The target is a GNAT acetyltransferase domain-containing protein from Arboricoccus pini: MKSLSAPNAEPTLHWSTAEDDAACGRLIGITLRAAPYRRALARAMPFIANDAPMHIPSQHQRIIACAGQQIIGAAQFAPEAGYLDYLFVTPAHQGQRLGARLLREVEHHAKQPLRLVVLSINKPARRFYERAGYVIERREREDDWYGQRVVWITMAYRTRPASSLNIPIRREADPPPTHPA

The starting design is a 75-residue minibinder: MVSKEVMNEALDILHDHFRAYFYNRTKFSPEELIEDIKKALEKYGLSEEEWEEVLEALEIETPIMWVAYGGLGPL

In silico complex, binder last:
């Protein structure tokens, strides 16, 4: 056992700020370069940056998972509109129920049931969300997305009303909402 | 070098366009995106060089946001 880490150190969850943008970008880049995305998105991969910072949009929040000082997972969501933007766990920490912990924490803070998008080729994620109570709502096909074909699947929590809220494409001139920096 | 405030406002608009595509069945139009961002940033009086910096950042950010918002999963 003479591990250099504490034997009882489970990942901890924290509210994220803009200080974590670069680390979250790196987390997503690492995740994208592992199975199944590496092969499934091979044609688009040259267009996808390894380390682009991930900005937290207005009206959105992000929760990070940490193993000590290292960010190993992140989930971003819009609590009022009820959208899960993304949920990632580093490949080294996948299979440890961390994704389920992140999802439940997001759901606890969301003001309504969530809607999300998953790539059709990502069958483990589809199964994960289906087990968590999400159902497929719609598919959107793009025949030439950065040189390849993709199919996006919109999923919604099963109790979410069929008439979901629209997201405005353009914002009014009112002041931006406050959110954590 | 554009400020973080300027860049974040541009990225907010990019995020809104992704949401409209996925949830409102709205076509994603790079031309419309650029025009919306240009209008929103008029108040900052960007130089041509600063505007090019914003455009370059959008080119870098757009593909990773597509994949992130396209449902990369934890498992």
């Amino acid at each position: 056992m003479k591990s250099l880490s504490a034997p009882n150190a489970e990942p901890t969850l924290h509210w994220s700020t803009a200080e974590d943008d670069a680390a979250c970008g790196r987390l997503i880049g690492i995740t994208l370069r592992a199975a199944p995305y590496r092969r499934a998105l091979a044609r688009a991969m040259p267009f996808i940056a390894n380390d682009a910072p991930m900005h937290i949009p207005s009206q959105h929040q992000r929760i990070i998972a940490c193993a000590g000082q290292q960010i190993i997972g992140a989930a971003q969501f819009a609590p009022e509109a009820g959208y899960l933007d993304y949920l990632f766990v580093t490949p080294a920490h996948q299979g440890q129920r961390l994704g389920a912990r992140l999802l439940r924490e997001v759901e606890h803070h969301a003001k309504q049931p969530l809607r999300l998008v998953v790539l059709s080729i990502n069958k483990p994620a589809r199964r994960f969300y289906e087990r968590a109570g999400y159902v497929i709502e719609r598919r959107e096909r793009e025949d030439d997305w950065y040189g390849q074909r993709v199919v996006w699947i919109t999923m919604a929590y099963r109790t979410r009303p069929a008439s979901s809220l629209n997201i405005p494409i353009r914002r009014e001139a009112d002041p931006p909402p406050t959110h954590p920096a | 070098m554009v400020s973080k405030e300027v860049m974040n406002e541009a990225l907010d608009i990019l995020h809104d366009h992704f949401r409209a595509y996925f949830y409102n069945r709205t076509k994603f139009s790079p031309e419309e995106l650029i025009e919306d961002i240009k209008k929103a940033l008029e108040k900052y009086g960007l130089s041509e060089e600063e505007w090019e910096e914003v455009l370059e950042a959008l080119e870098i950010e757009t593909p990773i946001m597509w994949v992130a918002y396209g449902g990369l999963g934890p498992l």

Binder helix 3 and its tail lie along a largely hydrophobic site, with P63, I64, W66 and L72 meeting target F47, I28, W145 and F88, respectively. Binder helix 1 reaches the target loop around H55 and the strands carrying V117 and W152. All structures and outcomes here are computed, not measured. Each mutant is made from the running best, initially the starting design, and every mutation is in the binder.

Would Y21P/L72Y be a step backward for this binder?

Prediction: Yes, binding worsens greatly. Binder Y21 normally hydrogen-bonds to target E142, and L72 nestles against target L32, Y37 and F88. The mutant cannot be placed reliably. Proline may disrupt helix 1, or tyrosine may crowd the tail's site.

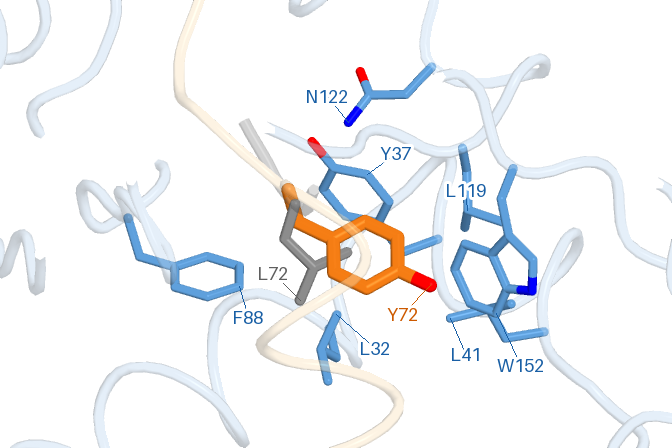
L72Y, with the old side chain gray, the new one orange, and target residues including L32, Y37 and F88 blue. Only one of the repeated predictions is pictured each time, with dashes for its possible hydrogen bonds; the text counts only contacts that most of the models share.

I'm curious: is A20E/N24G expected to hold the target more firmly than the running best?

Prediction: No, about as firmly. Binder A20, in helix 1, gives up target I169, while loop residue N24 gives up target N166 and I167. Neither replacement finds a lasting partner, suggesting that this stretch of the target contributes little.

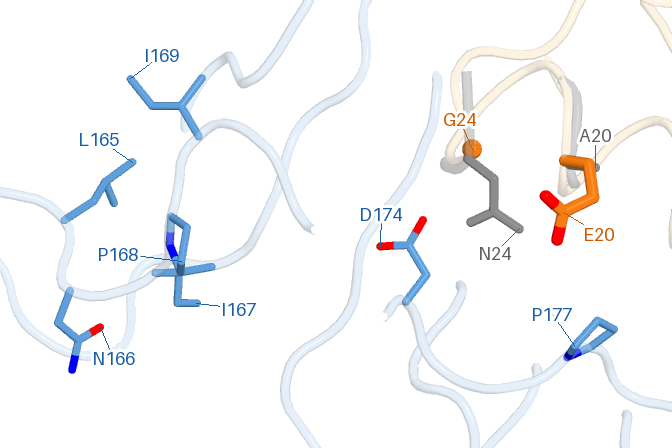
A20E/N24G beside target N166, I167 and I169.

Is modelled binding better after E61F/G73R, or not?

Prediction: Not better; essentially unchanged. Both original residues only graze the target. In helix 3, F61 now rests on target A52 and P53, and in the tail, R73 reaches target A125 and F128. Added contact alone seems insufficient.

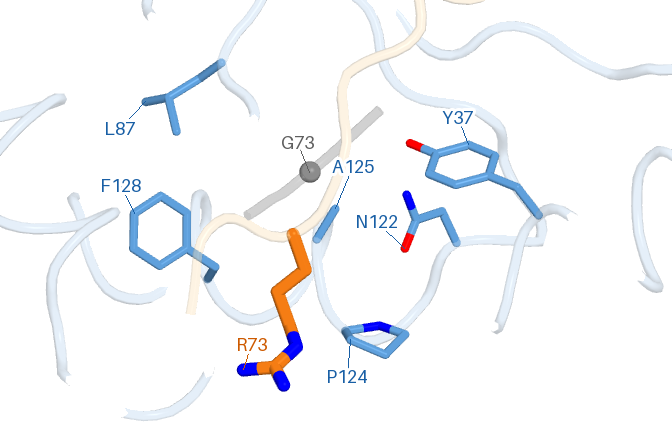
G73R near target A125 and F128.

True or false: with E32Q/L72V, predicted binding falls below the running best.

Prediction: False; it binds about as well. The shorter valine keeps target Y37 and F88 but loses L32, so a smaller hydrophobic side chain appears adequate. Binder position 32, in helix 2, has no stable target contact either way.

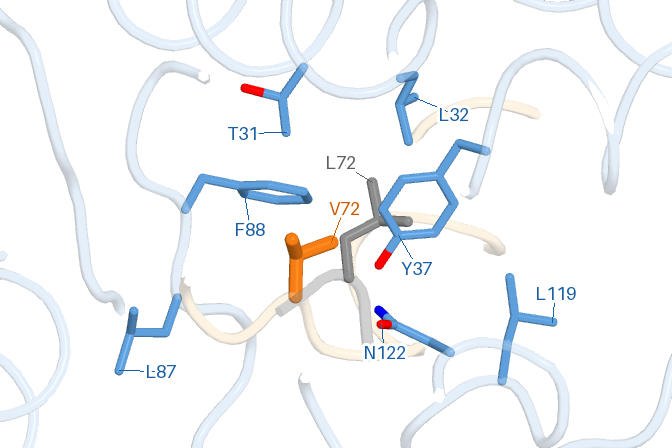
L72V among target L32, Y37 and F88.

Would Y21L/G73Q set this binder back?

Prediction: No, more like standing still. Binder L21 loses the tyrosine's contacts with target E140, E142 and W152, while Q73 gains a hydrogen bond to target Y129. Either loss and gain cancel, or neither matters much.

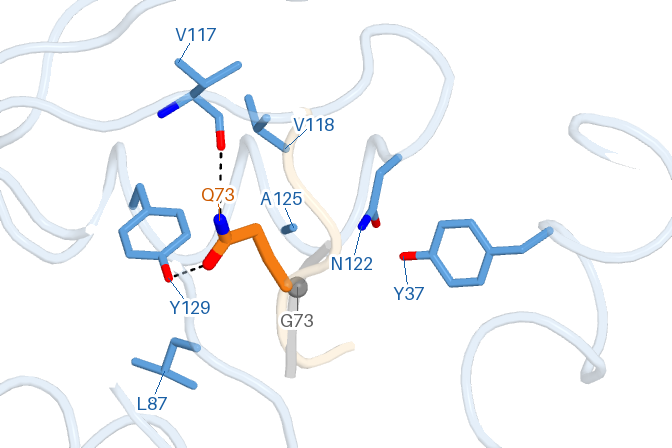
G73Q near target A125 and Y129.

Should we expect D36Y/P63F to leave the target bound more firmly?

Prediction: No, far less firmly. Binder P63 fits against target F47, I48 and Y146, whereas D36, in helix 2, is peripheral. No dependable complex emerges for the mutant. Phenylalanine may be too bulky for the proline's niche, though D36Y could also be responsible.

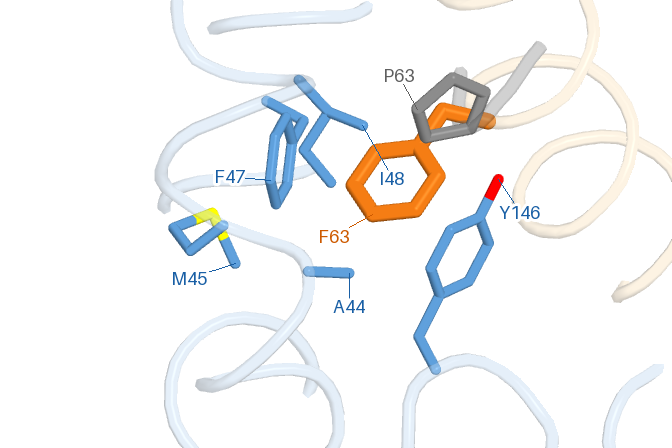
P63F with target F47, I48 and Y146.

Does H17R/P63S improve computed binding, or not?

Prediction: It does not; binding is worse. Serine trades the proline's hydrophobic contacts for a hydrogen bond to target N50, and position 17, in helix 1, loses target I169. A small polar residue is plausibly a poor cover for the patch around target F47.

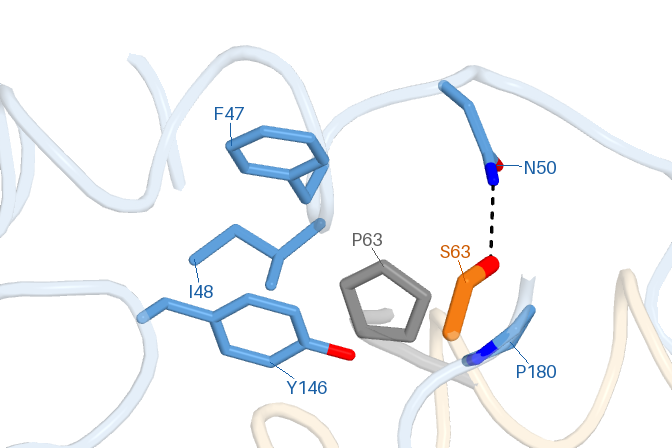
P63S near target F47, I48 and N50.

True or false: with T26I/I64L, the binder is expected to bind less well than the running best.

Prediction: False; it binds better now. Binder L64 retains target I28 and I48 and adds A52 and M54, while loop position 26 stays at the fringe. Leucine's branching may fit this hydrophobic surface better, although neither mutation is tested alone. Both carry forward.

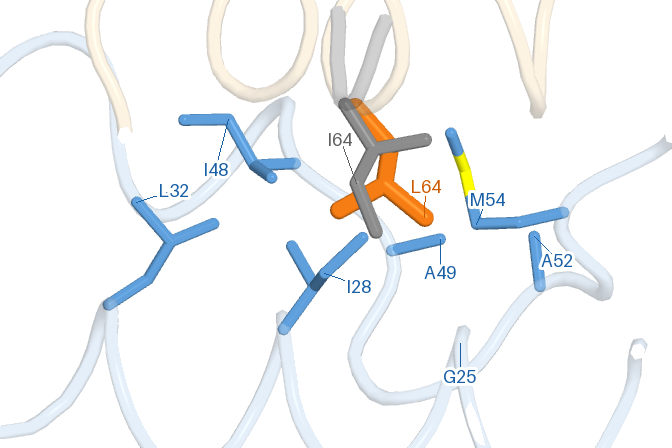
I64L among target I28, I48, A52 and M54.

Would A40L/L75H be a step backward?

Prediction: Yes, binding worsens. Binder position 40, in helix 2, still has no regular partner, and terminal H75 touches target Q94 as leucine did. These contacts do not explain the decline, though elsewhere binder N8 and D12 lose interactions with target H55.

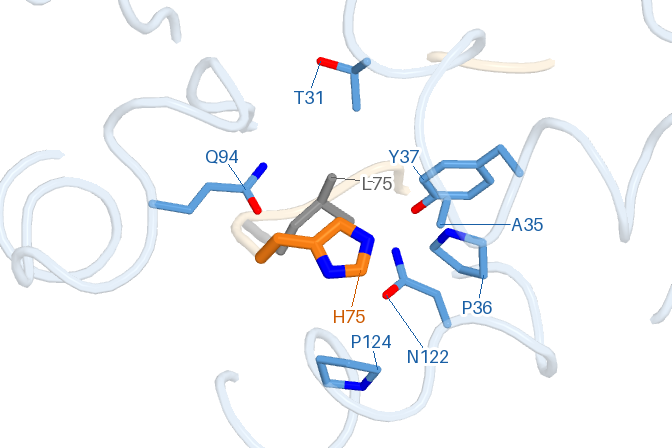
L75H near target Q94 and P124.

I'd appreciate your insight: does A40E/P63K give a firmer modelled hold?

Prediction: No, a weaker one. Of the proline's partners, lysine keeps only target F47, and the binder shifts position. Binder E40 merely brushes target R170. Again, losing proline's compact, nonpolar fit is a possible cause.

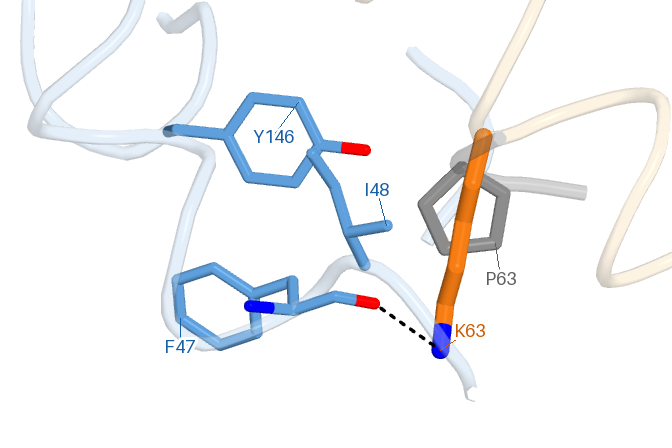
P63K beside target F47, I48 and Y146.

Is predicted binding better after E32K/L72R, or not?

Prediction: Not better, but worse. Binder L72, which in the running best touches target I28, T31, Y37 and F88, gives way to an arginine held by a backbone hydrogen bond to target L87. The binder moves, and its K32 remains unengaged. Charge probably suits the leucine's hydrophobic site poorly.

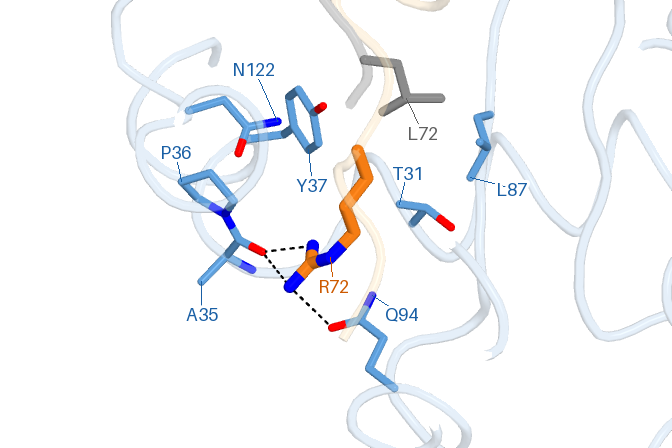
L72R near target Y37 and L87, with the old binder overlaid on the new pose.

True or false: L11M/E61Q weakens predicted binding.

Prediction: False; it strengthens it. Binder M11, in helix 1, lies against target H55 as leucine did. Binder Q61 hydrogen-bonds to the backbone of target P53 and H55, plausibly because its amide offers a donor that glutamate lacks. Elsewhere, binder R19 gains a salt bridge to target D85. The credit cannot be divided, and both mutations join the running best.

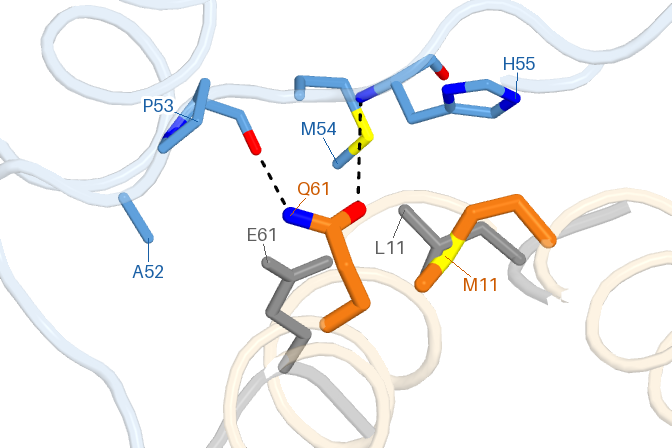
L11M/E61Q beside target P53, M54 and H55.

Would M11L/I60R cost this binder ground?

Prediction: Yes, binding worsens. The restored L11 still touches target H55. In helix 3, R60 engages target N50 and A52, where isoleucine made little contact. However, the salt bridge to target D85 disappears, and binder P63 loses target F47. Either mutation could be behind this.

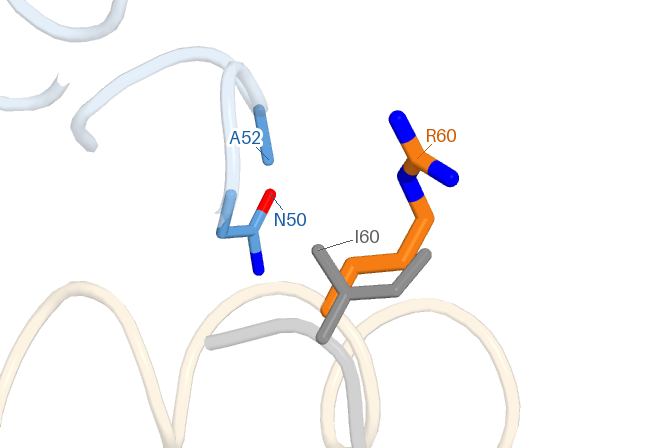
I60R next to target N50 and A52.

I wonder whether Y69I/G70E tightens the computed grip on the target?

Prediction: No, it loosens it. In helix 3, Y69 hydrogen-bonds to target Q76 and leans on D85 and Y86, whereas isoleucine hardly reaches the target. Binder E70 keeps glycine's backbone bond to target L119 and meets W152. Lost packing, or a charge beside that aromatic ring, may be the cost.

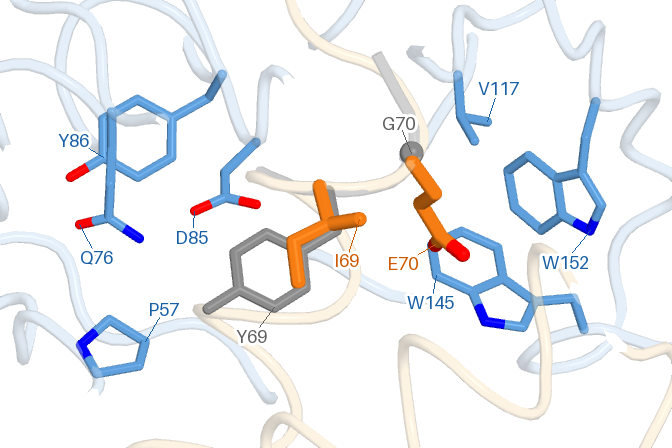
Y69I/G70E with target Q76, D85, Y86 and W152.

Is modelled binding better after W66I/Y69W, or not?

Prediction: No, it's worse. Binder I66 keeps target W145 and W152 but loses Y146. Binder W69 keeps target D85 but loses Q76 and Y86. Poorer fit at either position could account for the result.

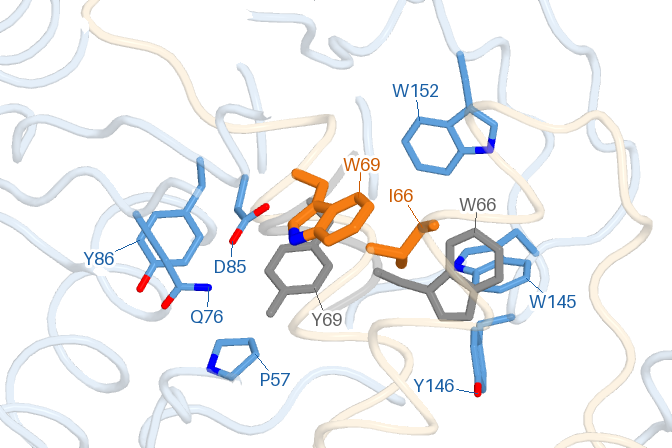
W66I/Y69W among target D85, W145, Y146 and W152.

True or false: with W66L/A68I, expected binding drops below the running best.

Prediction: True, it binds less well. Binder L66 retains the tryptophan's aromatic partners, though with less surface to offer. Binder I68 adds target I28 and M54 to alanine's Y86 and F88, while binder L64 loses target I28 and A52, which hints at crowding along helix 3.

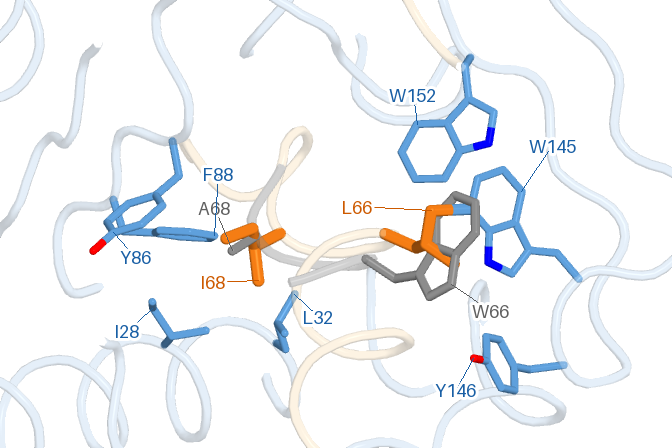
W66L/A68I with target I28, Y86, F88 and W145.

Would N8D/G70F be a step backward for this binder?

Prediction: No, binding stays about level. Binder F70 gains packing against target L41, L119, W145 and W152, but glycine's backbone bond to L119 is gone. In helix 1, D8 largely lets go of target H55. These changes may offset each other.

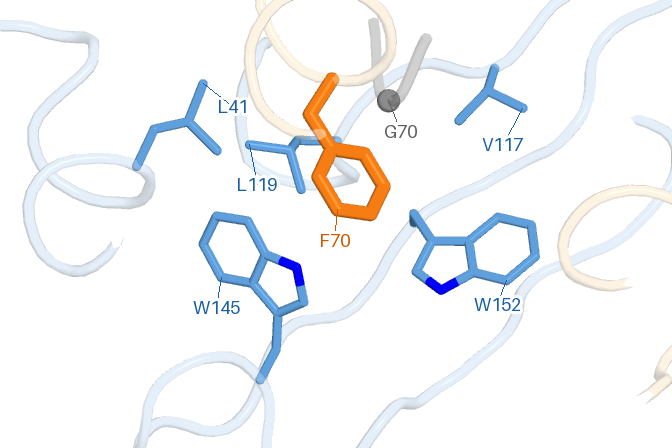
G70F among target L41, L119, W145 and W152.

I'm curious: is R25H/Y69M predicted to bind the target more firmly?

Prediction: No, about as firmly. Binder loop residue H25 replaces a like-charge encounter with target R138 by a hydrogen bond. Binder M69 keeps target D85 but loses Q76 and Y86. A gain may mask a loss, or both may be minor.

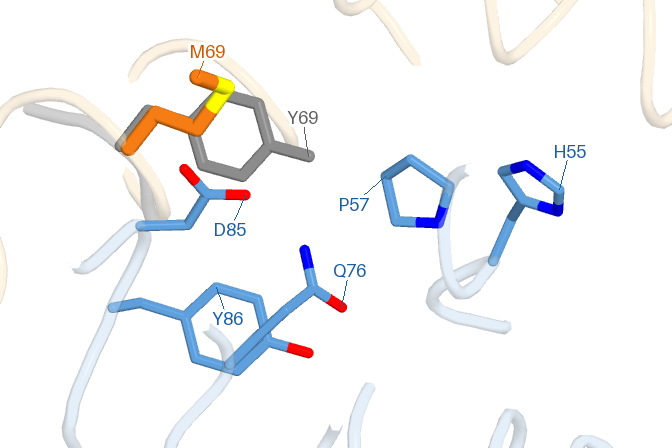
Y69M near target Q76, D85 and Y86.

The best design overall carries L11M/T26I/E61Q/I64L and is predicted to bind far better than the start: MVSKEVMNEAMDILHDHFRAYFYNRIKFSPEELIEDIKKALEKYGLSEEEWEEVLEALEIQTPLMWVAYGGLGPL

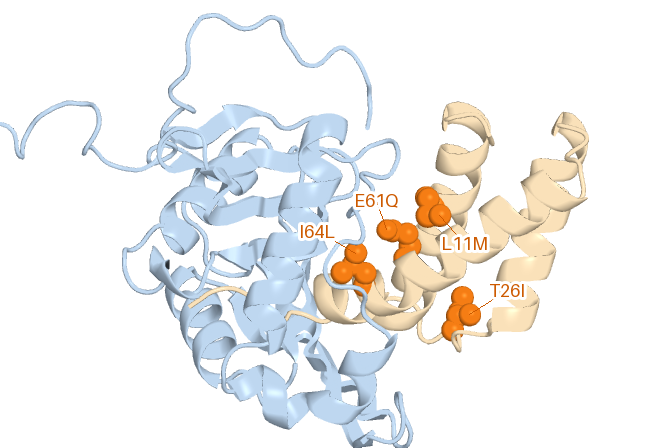
The final complex, with the target pale blue, the binder pale orange and the side chains of L11M/T26I/E61Q/I64L as orange spheres.

What does this target want from a binder?

The predictions favor a closely fitted, nonpolar face on helix 3 and the tail: proline at 63 against target F47, leucine at 64 against target I28 and M54, tryptophan at 66 among target W145, Y146 and W152, and a small alanine at 68. Leucine or valine at 72 suits target Y37 and F88.

Around that face, they favor glutamine at 61 bonding to the target backbone, together with methionine at 11 beside target H55. Binder R19 pairs with target D85, and binder Y69 with target Q76, although methionine at 69 is tolerated alongside R25H.

Because the mutations come in pairs, the warnings are tentative. The predictions discourage replacing binder P63, putting proline at 21, shrinking W66, and placing glutamate at 70 or arginine or tyrosine at 72. Extra contact from larger residues at 70 or 73 brings no evident gain.